Antibody recognition of a DUF1059 protein

The target was a DUF1059 domain-containing protein from Rhizobiaceae, possibly a single domain of it. Its binding site combined loops and helices bearing several glutamates.

Target sequence: MSRQYIDCREFPSEMKCTIAISADTTEELVNAAVQHAVSVHGEHDTPAFRQEIKKAIHKMEPSRNVA

Starting antibody Fv: VH: EVQLVESGGGLVQPGGSLRLSCAASGFLFYVWDMNWVRQAPGKGLEWVGEIERESYGGTTHYAESVKGRFTISRDDSKNSLYLQMNSLKTEDTAVYYCARTFKYYTRGHLRNSGFDPWGQGTTVTVSS VL: DIVMTQTPLSLSVTPGQPASISCKSSQSLVDSNGHTYLNWVLQKPGQSPQRLIYEVSNRSSGVPDRFSGSGSGTDFTLKISRVEAEDVGVYYCMQVLGLPTFGQGTKLEIK

Predicted starting complex, target first:
């Protein structure tokens, strides 16, 4: 089962948000990321925004930590 | 590396058409508003138009000097921005830049921190 | 359209000396929430433009702290505390309150 995450640094903002949110399920991740975006950034929780968040999900893979 | 690379410039006669492309890489293109800006030889910068990210409506806006002749579009699946230029005039001769807009909500208000980054430009010459 | 007027249009500065560029807008750049949408853009010789300052006084990432912006309402200033050779280029003020417009540009040269 792949761990999933969203990285705030990939979205437009000059607030310098460095938060990453991870979860095992897409539903949990999208809900948490949207709540963060609304409460911290003042985004609007709309179907279009939720789809945008969902498309920004990354999967954590063992090879991503090469170093 | 966040990069914008314009292409499609060239020599065209007055009344002709040309389509510019801007290829984006290194960032999530579909969450950003995009702009076109031009610079005539030896002159300053002139905003041409914008296209908003789809989740904010995908609306386009144009400078009066190009309205009705130029059309901005984007293809988020290809990370690409386009400028369709019709009915070209000699005064459209310029280097054309694409630029990414820092437009975002903060505390429920839409803010704009200008353009970052800019592409390297593509040259359009309209001459008979 | 909001008209942006820069002075001077050309500036020649001895290395190590300060430089100051003025920008005036035809109307206030302050929105209803108190944010002021004035940017500074630098175009170095042979290069594309780059964002230097946003919202009057905030430096973009990588911009040295010798660059500072100030001003309010309709009157704005970009200052370089100590000009270096790499600072040559054309500086534009730019507003993004409405449809974006630029000043005429100020060419900075080293003498």
């Amino acid at each position: 089962m792949s761990r999933q995450y969203i990285d705030c640094r990939e979205f437009p903002s000059e607030m310098k948000c460095t938060i990453a949110i991870s979860a095992d399920t897409t539903e949990e991740l999208v809900n948490a990321a949207v709540q963060h975006a609304v409460s911290v950034h003042g985004e609007h929780d709309t179907p279009a925004f939720r789809q945008e968040i969902k498309k920004a999900i990354h999967k954590m893979e063992p090879s991503r930590n090469v170093a | 590396e966040v990069q914008l690379v314009e292409s499609g410039g060239g020599l065209v006669q007055p009344g002709g058409s040309l389509r510019l492309s801007c290829a984006a890489s290194g960032f999530l293109f579909y969450v950003w508003d995009m702009n076109w800006v031009r610079q005539a030889p030896g002159k300053g910068l002139e905003w041409v138009g914008e296209i908003e990210r789809e989740s904010y409506g995908g609306t386009t806006h144009y400078a009066e000097s190009v309205k009705g002749r130029f059309t901005i579009s984007r293809d988020d699946s290809k990370n690409s921005l386009y400028l369709q230029m019709n009915s070209l005039k000699t005064e459209d001769t310029a280097v054309y830049y694409c630029a990414r807009t820092f437009k975002y909500y903060t505390r429920g208000h839409l803010r704009n921190s200008g353009f970052d980054p800019w592409g390297q430009g593509t040259t359009v010459t309209v001459s008979s | 359209d909001i008209v942006m007027t820069q002075t001077p249009l050309s500036l020649s500065v001895t290395p190590g000396q300060p430089a100051s560029i003025s920008c005036k807008s035809s109307q206030s750049l302050v929105d209803s929430n108190g944010h002021t949408y004035l940017n500074w853009v630098l175009q170095k010789p042979g290069q594309s433009p780059q964002r230097l300052i946003y919202e009057v006084s905030n430096r973009s990432s990588g911009v040295p702290d010798r660059f500072s912006g100030s001003g309010s309402g309709t009157d704005f200033t970009l200052k370089i505390s100590r000009v270096e050779a790499e600072d040559v280029g054309v500086y534009y003020c730019m507003q993004v309150l409405g449809l974006p417009t630029f000043g005429q540009g100020t060419k900075l040269e080293i003498k």

Every structure and binding outcome described here came from computation, not experiment. Antibody residues are marked VH or VL, and numbering is sequential along each chain.

Initially, CDR-H3 lay against target P12–E14 and H41–H44, while CDR-H1 and CDR-H2 met the helix around target E52. VL R51 and VL Y54 engaged target E14.

The first candidate carried VH L28R+S55I+Y56N. The leucine had touched target E10, the serine had met target A48 and hydrogen-bonded to E52, and the tyrosine had hydrogen-bonded to target E43. Predicted binding was far weaker than for the starting design. No reliable pose emerged, but removing hydroxyls that served the glutamates was a plausible cause.

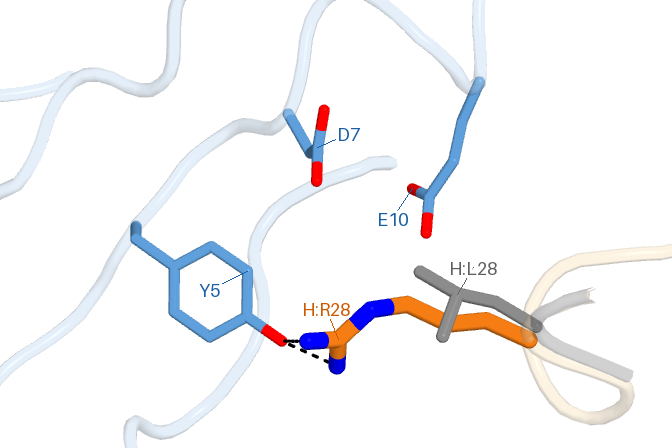
VH L28R near target Y5, D7 and E10, with the old binder overlaid on the new pose (old side chain gray, new orange, target blue). These views use one predicted model apiece and draw its polar contacts as dashes; the text follows the consensus of the predictions, so the two can differ.

Next came VH F102Y+T106L in CDR-H3, where the phenylalanine rested on target S13 and E14 and the threonine shared a backbone hydrogen bond with target H41. This candidate underperformed the start in silico. Its placement was uncertain, leaving no contacts to explain why.

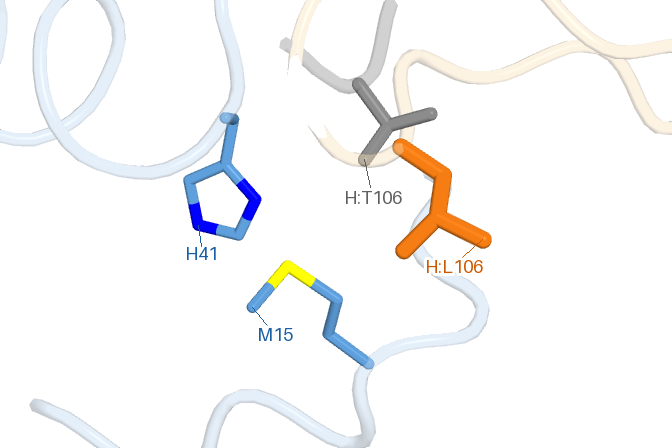
VH T106L beside target M15 and H41.

VH T106F + VL L99G changed the same H41-bonded threonine and a CDR-L3 leucine without lasting target contact. The modelled interface improved, and this became the current lead. VH F106 kept the backbone bond and added packing against target M15, whose flexible, sulfur-containing side chain suits an aromatic ring. That probably helped, although VL G99, still without steady contact, could have contributed indirectly.

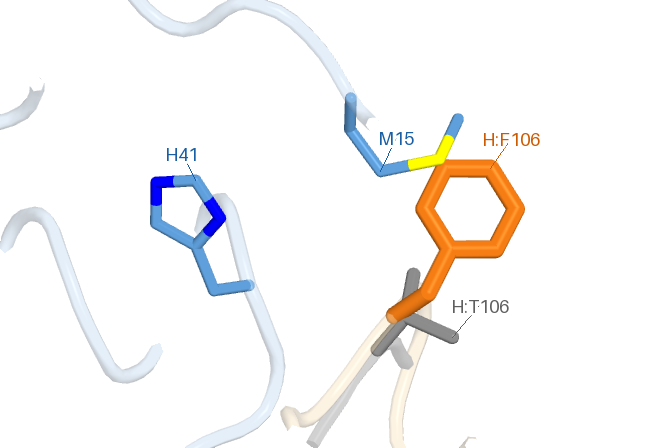
VH T106F beside target M15 and H41.

VH R53T+Y105W replaced an arginine salt-bridged to target E52 and a tyrosine lying along target G42, E43 and H44. The result was expected to be a much weaker binder than the current lead. It could not be placed reliably; lost charge pairing or an oversized ring might have been responsible.

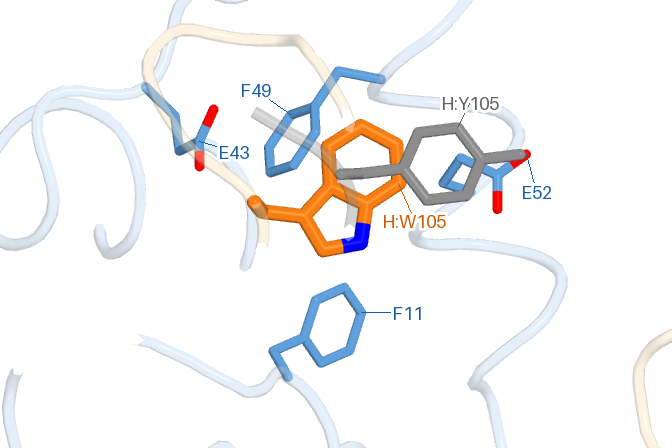
VH Y105W near target F11, E43, F49 and E52, with the old binder overlaid on the new pose.

In VH Y30H+F102Y+K103R, the outgoing tyrosine had packed against target E52, K55 and A56 and hydrogen-bonded to their backbone. The phenylalanine had covered target S13 and E14, and the lysine had grazed target P12. Predicted binding was stronger, and all three edits were carried forward. VH H30 kept the helix packing and the bond to target E52, VH Y102 and R103 retained their predecessors' contacts, and VH L28 reached target A56. The smaller histidine may have let CDR-H1 settle better, but no edit was isolated.

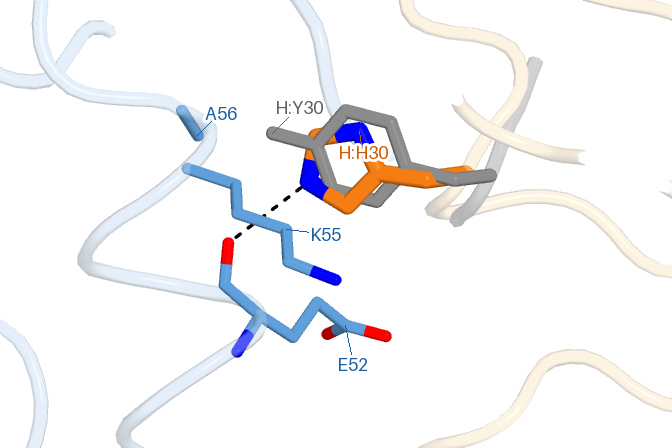
VH Y30H against target E52, K55 and A56.

VH E52K + VL L29V altered CDR-H2 and CDR-L1 residues that lacked steady target contact. The modelled interface deteriorated sharply. Neither new residue engaged the target, yet VH Y105 lost target G42 and H44 and VH F106 lost target M15, while VH L28 gained target F11. This suggested an indirect shift of CDR-H3.

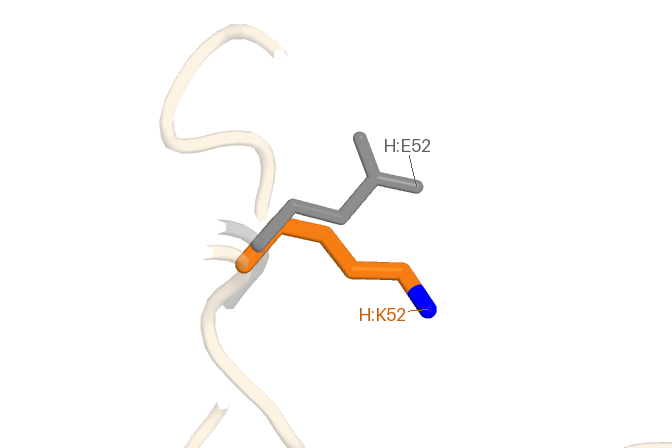
VH E52K, with no target residue near enough to draw.

Another pairing, VH E52K+T101E, likewise changed residues without persistent target contact. It outperformed the current lead in silico and replaced it. Neither new residue made steady contact, but VH F106 regained a backbone bond to target H41 that had lapsed in the preceding lead. The opposite charges may have supported the loop arrangement, though the contacts did not establish this. The fate of VH E52K evidently depended on its companion edit.

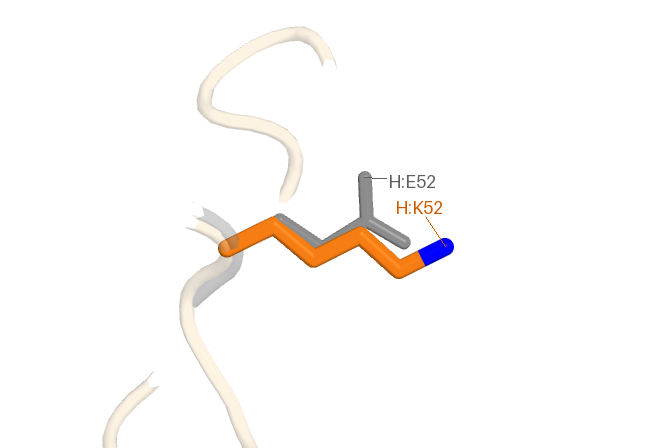
VH E52K, with no target residue within drawing distance.

VH H30Y+Y102F restored two starting residues, replacing the histidine on target E52, K55 and A56 and the tyrosine on target S13 and E14. The reversal was predicted to be harmful. VH Y30 recovered bonds to the backbone of target K55 and A56, and VH S113 met target E14, but VH L28 lost target A56 and VL Y54 lost its hydrogen bond to target E14. VH H30, Y102 or both therefore appeared useful, despite tyrosine's wider bonding to the helix.

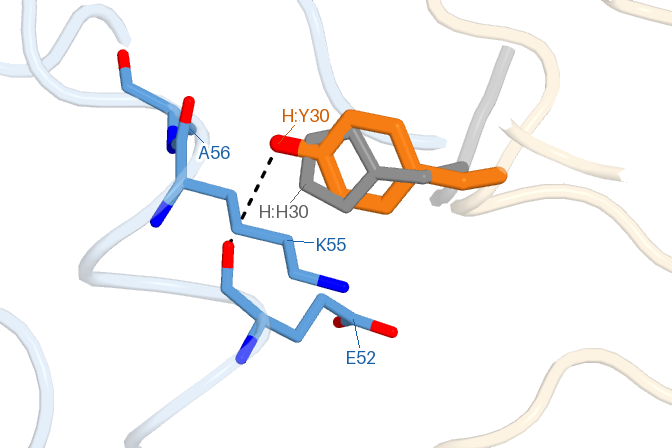
VH H30Y against target E52, K55 and A56.

VH Y104T+F106I exchanged two CDR-H3 rings for branched side chains. The tyrosine had spanned target P12–M15 and bonded to the E14 backbone; the phenylalanine had engaged target M15 and H41. Predicted binding was far weaker. VH T104 touched only target S13, and VH I106 had no stable contact, suggesting that this surface needed the reach and breadth of rings.

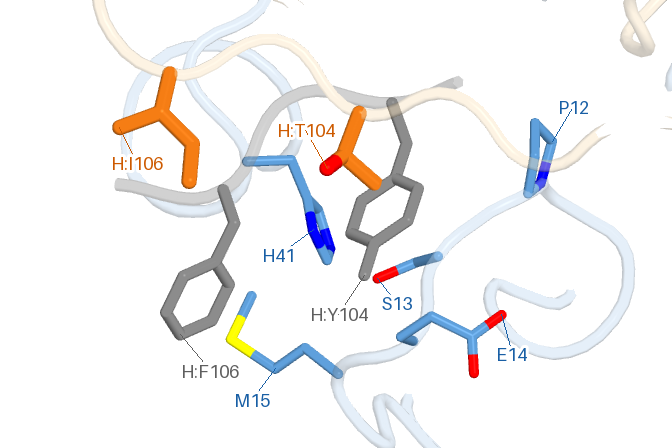
VH Y104T+F106I with target P12, S13, E14, M15 and H41.

VH L28W+S55R enlarged the leucine touching target E10 and A56 and the serine nestled against target A48, F49 and E52. This candidate underperformed badly in silico. No dependable pose was found, and crowding at the helix was one possible explanation.

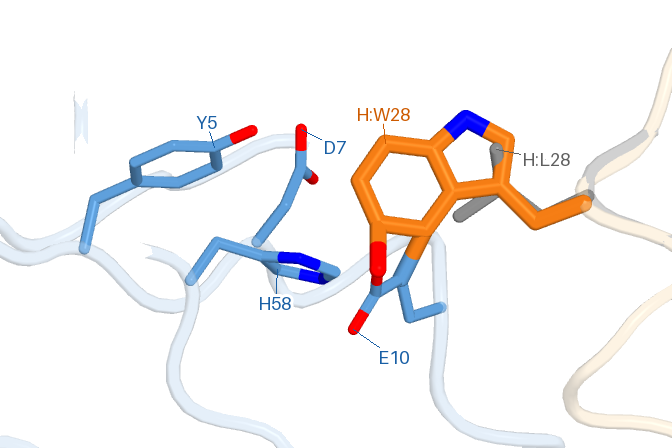
VH L28W near target Y5, D7, E10 and H58, with the old binder overlaid on the new pose.

VH W32F+R53Y changed the tryptophan resting on target P12 and an arginine that by now only brushed target P12, E43 and E52. The pair was predicted to be very harmful, and the pose was unresolved. A smaller ring may have covered the proline poorly, or the arginine's charge may have mattered near the glutamates even without a salt bridge.

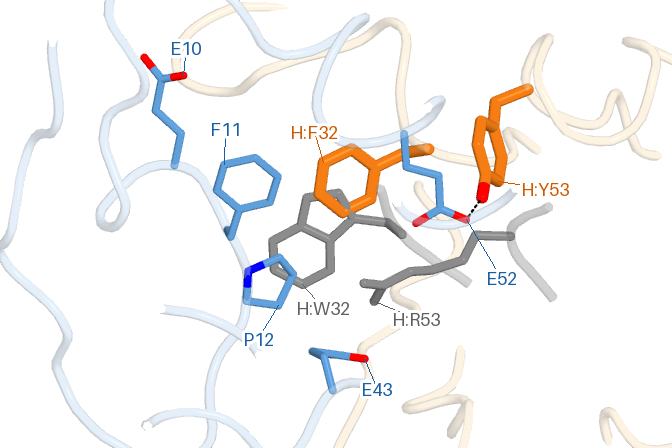
VH W32F+R53Y with target E10, F11, P12, E43 and E52.

VH H30F+Y102N+F106G altered the histidine on the target E52 helix, the tyrosine on target S13 and E14, and the phenylalanine on target M15 and H41. The modelled interface deteriorated greatly. VH F30 kept the packing without the hydrogen bond, VH N102 lost steady contact, and VH G106 merely skimmed target H41. VH S55 also left target A48 and F49, and VH Y56 stopped packing against target E43, so the damage was probably distributed.

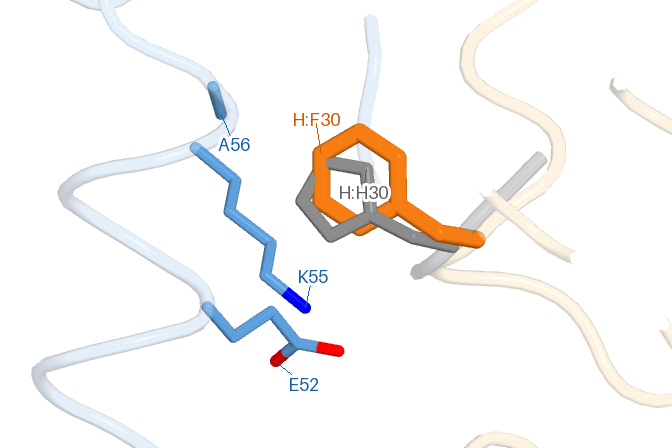
VH H30F against target E52, K55 and A56.

VH H30K+R111W replaced the histidine on target E52, K55 and A56 and an arginine scarcely reaching target M15. It was expected to be a far weaker binder. VH W111 packed against target M15, but VH K30 engaged only target K55, and VH V31 lost target P12. The added packing apparently could not offset a loosened CDR-H1.

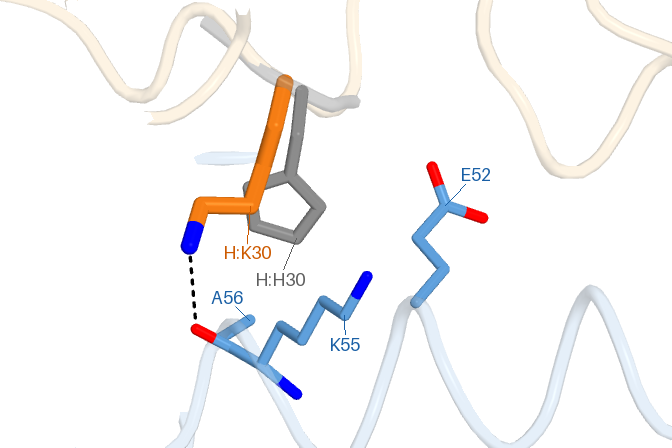
VH H30K with target E52, K55 and A56.

VH H30Y+Y105T+G108S changed that helix-bound histidine, the tyrosine along target G42–H44, and a glycine backbone-bonded to target H41. Predicted binding was much weaker, with no trustworthy pose. Because VH Y30 had allowed a defined pose before, suspicion fell on the missing ring or the loss of glycine's backbone freedom.

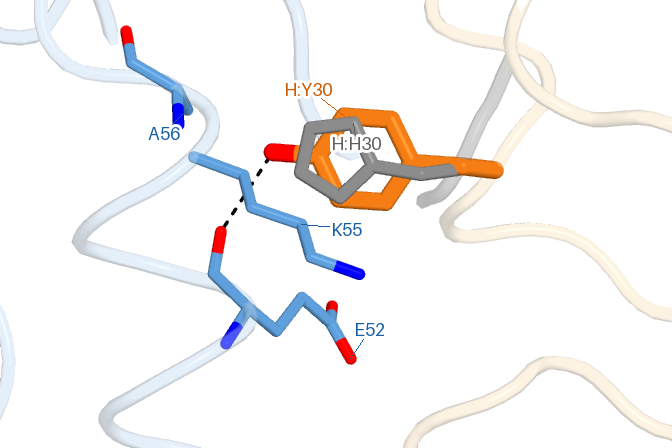
VH H30Y with target E52, K55 and A56.

VH S55M+Y56K replaced the CDR-H2 residues hydrogen-bonded to target E52 and E43, respectively. The candidate greatly underperformed in silico, and its placement remained unclear. A positive charge apparently did not compensate for the lost hydroxyls and altered shape.

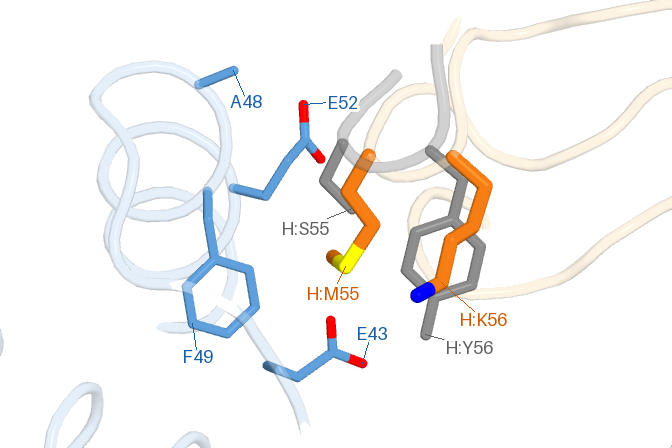
VH S55M+Y56K with target E43, A48, F49 and E52.

VH L28H+S55E+Y105H changed the leucine on target E10 and A56, the serine bonded to target E52, and the tyrosine on target G42–H44. These edits were predicted to be severely harmful. Without a credible pose, repulsion between VH E55 and target E52 was only one possible cause.

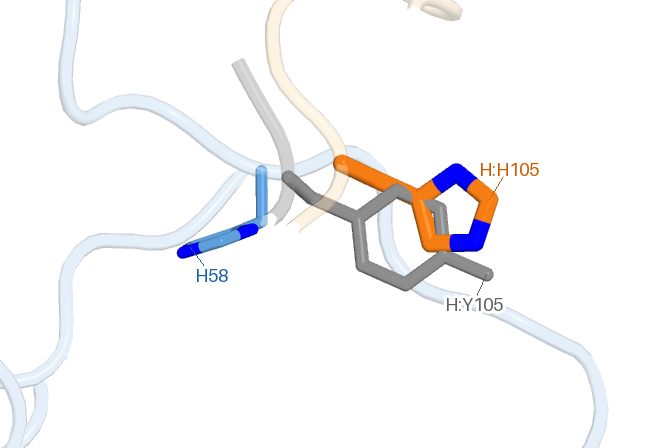
VH Y105H near target H58, with the old binder overlaid on the new pose.

The best design overall carried VH Y30H+E52K+T101E+F102Y+K103R+T106F + VL L99G. Its interface was confidently modelled, and it was expected to be a far stronger binder than the start.

Final sequences: VH: EVQLVESGGGLVQPGGSLRLSCAASGFLFHVWDMNWVRQAPGKGLEWVGEIKRESYGGTTHYAESVKGRFTISRDDSKNSLYLQMNSLKTEDTAVYYCAREYRYYFRGHLRNSGFDPWGQGTTVTVSS VL: DIVMTQTPLSLSVTPGQPASISCKSSQSLVDSNGHTYLNWVLQKPGQSPQRLIYEVSNRSSGVPDRFSGSGSGTDFTLKISRVEAEDVGVYYCMQVLGGPTFGQGTKLEIK

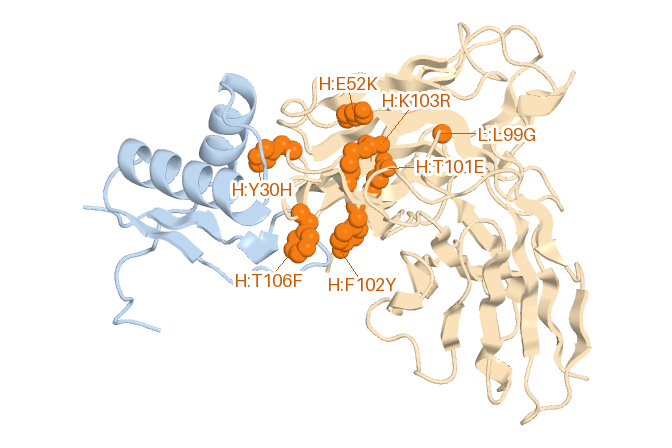
The final complex, with the target pale blue, the binder pale orange and side chains differing from the start as orange spheres.

The predictions favored an aromatic CDR-H3 spread across the target's loops: VH Y102 and Y104 on the target P12–M15 stretch, VH Y105 on target G42–H44, and VH F106 on target M15, with the backbone of VH F106, R107 and G108 bonding to target H41. In CDR-H1, they favored a compact, hydrogen-bonding ring at VH H30, with nonpolar packing from VH L28, V31 and W32. The target's glutamates were met by small, polar VH S55 at E52, VH Y56 at E43, and VL R51 and Y54 at E14.

The predictions disfavored candidates that stripped CDR-H3 of its rings, enlarged VH S55, or replaced VH R53 or Y105. Because edits always came in groups, these preferences applied most securely to combinations, including those at positions that never steadily touched the target.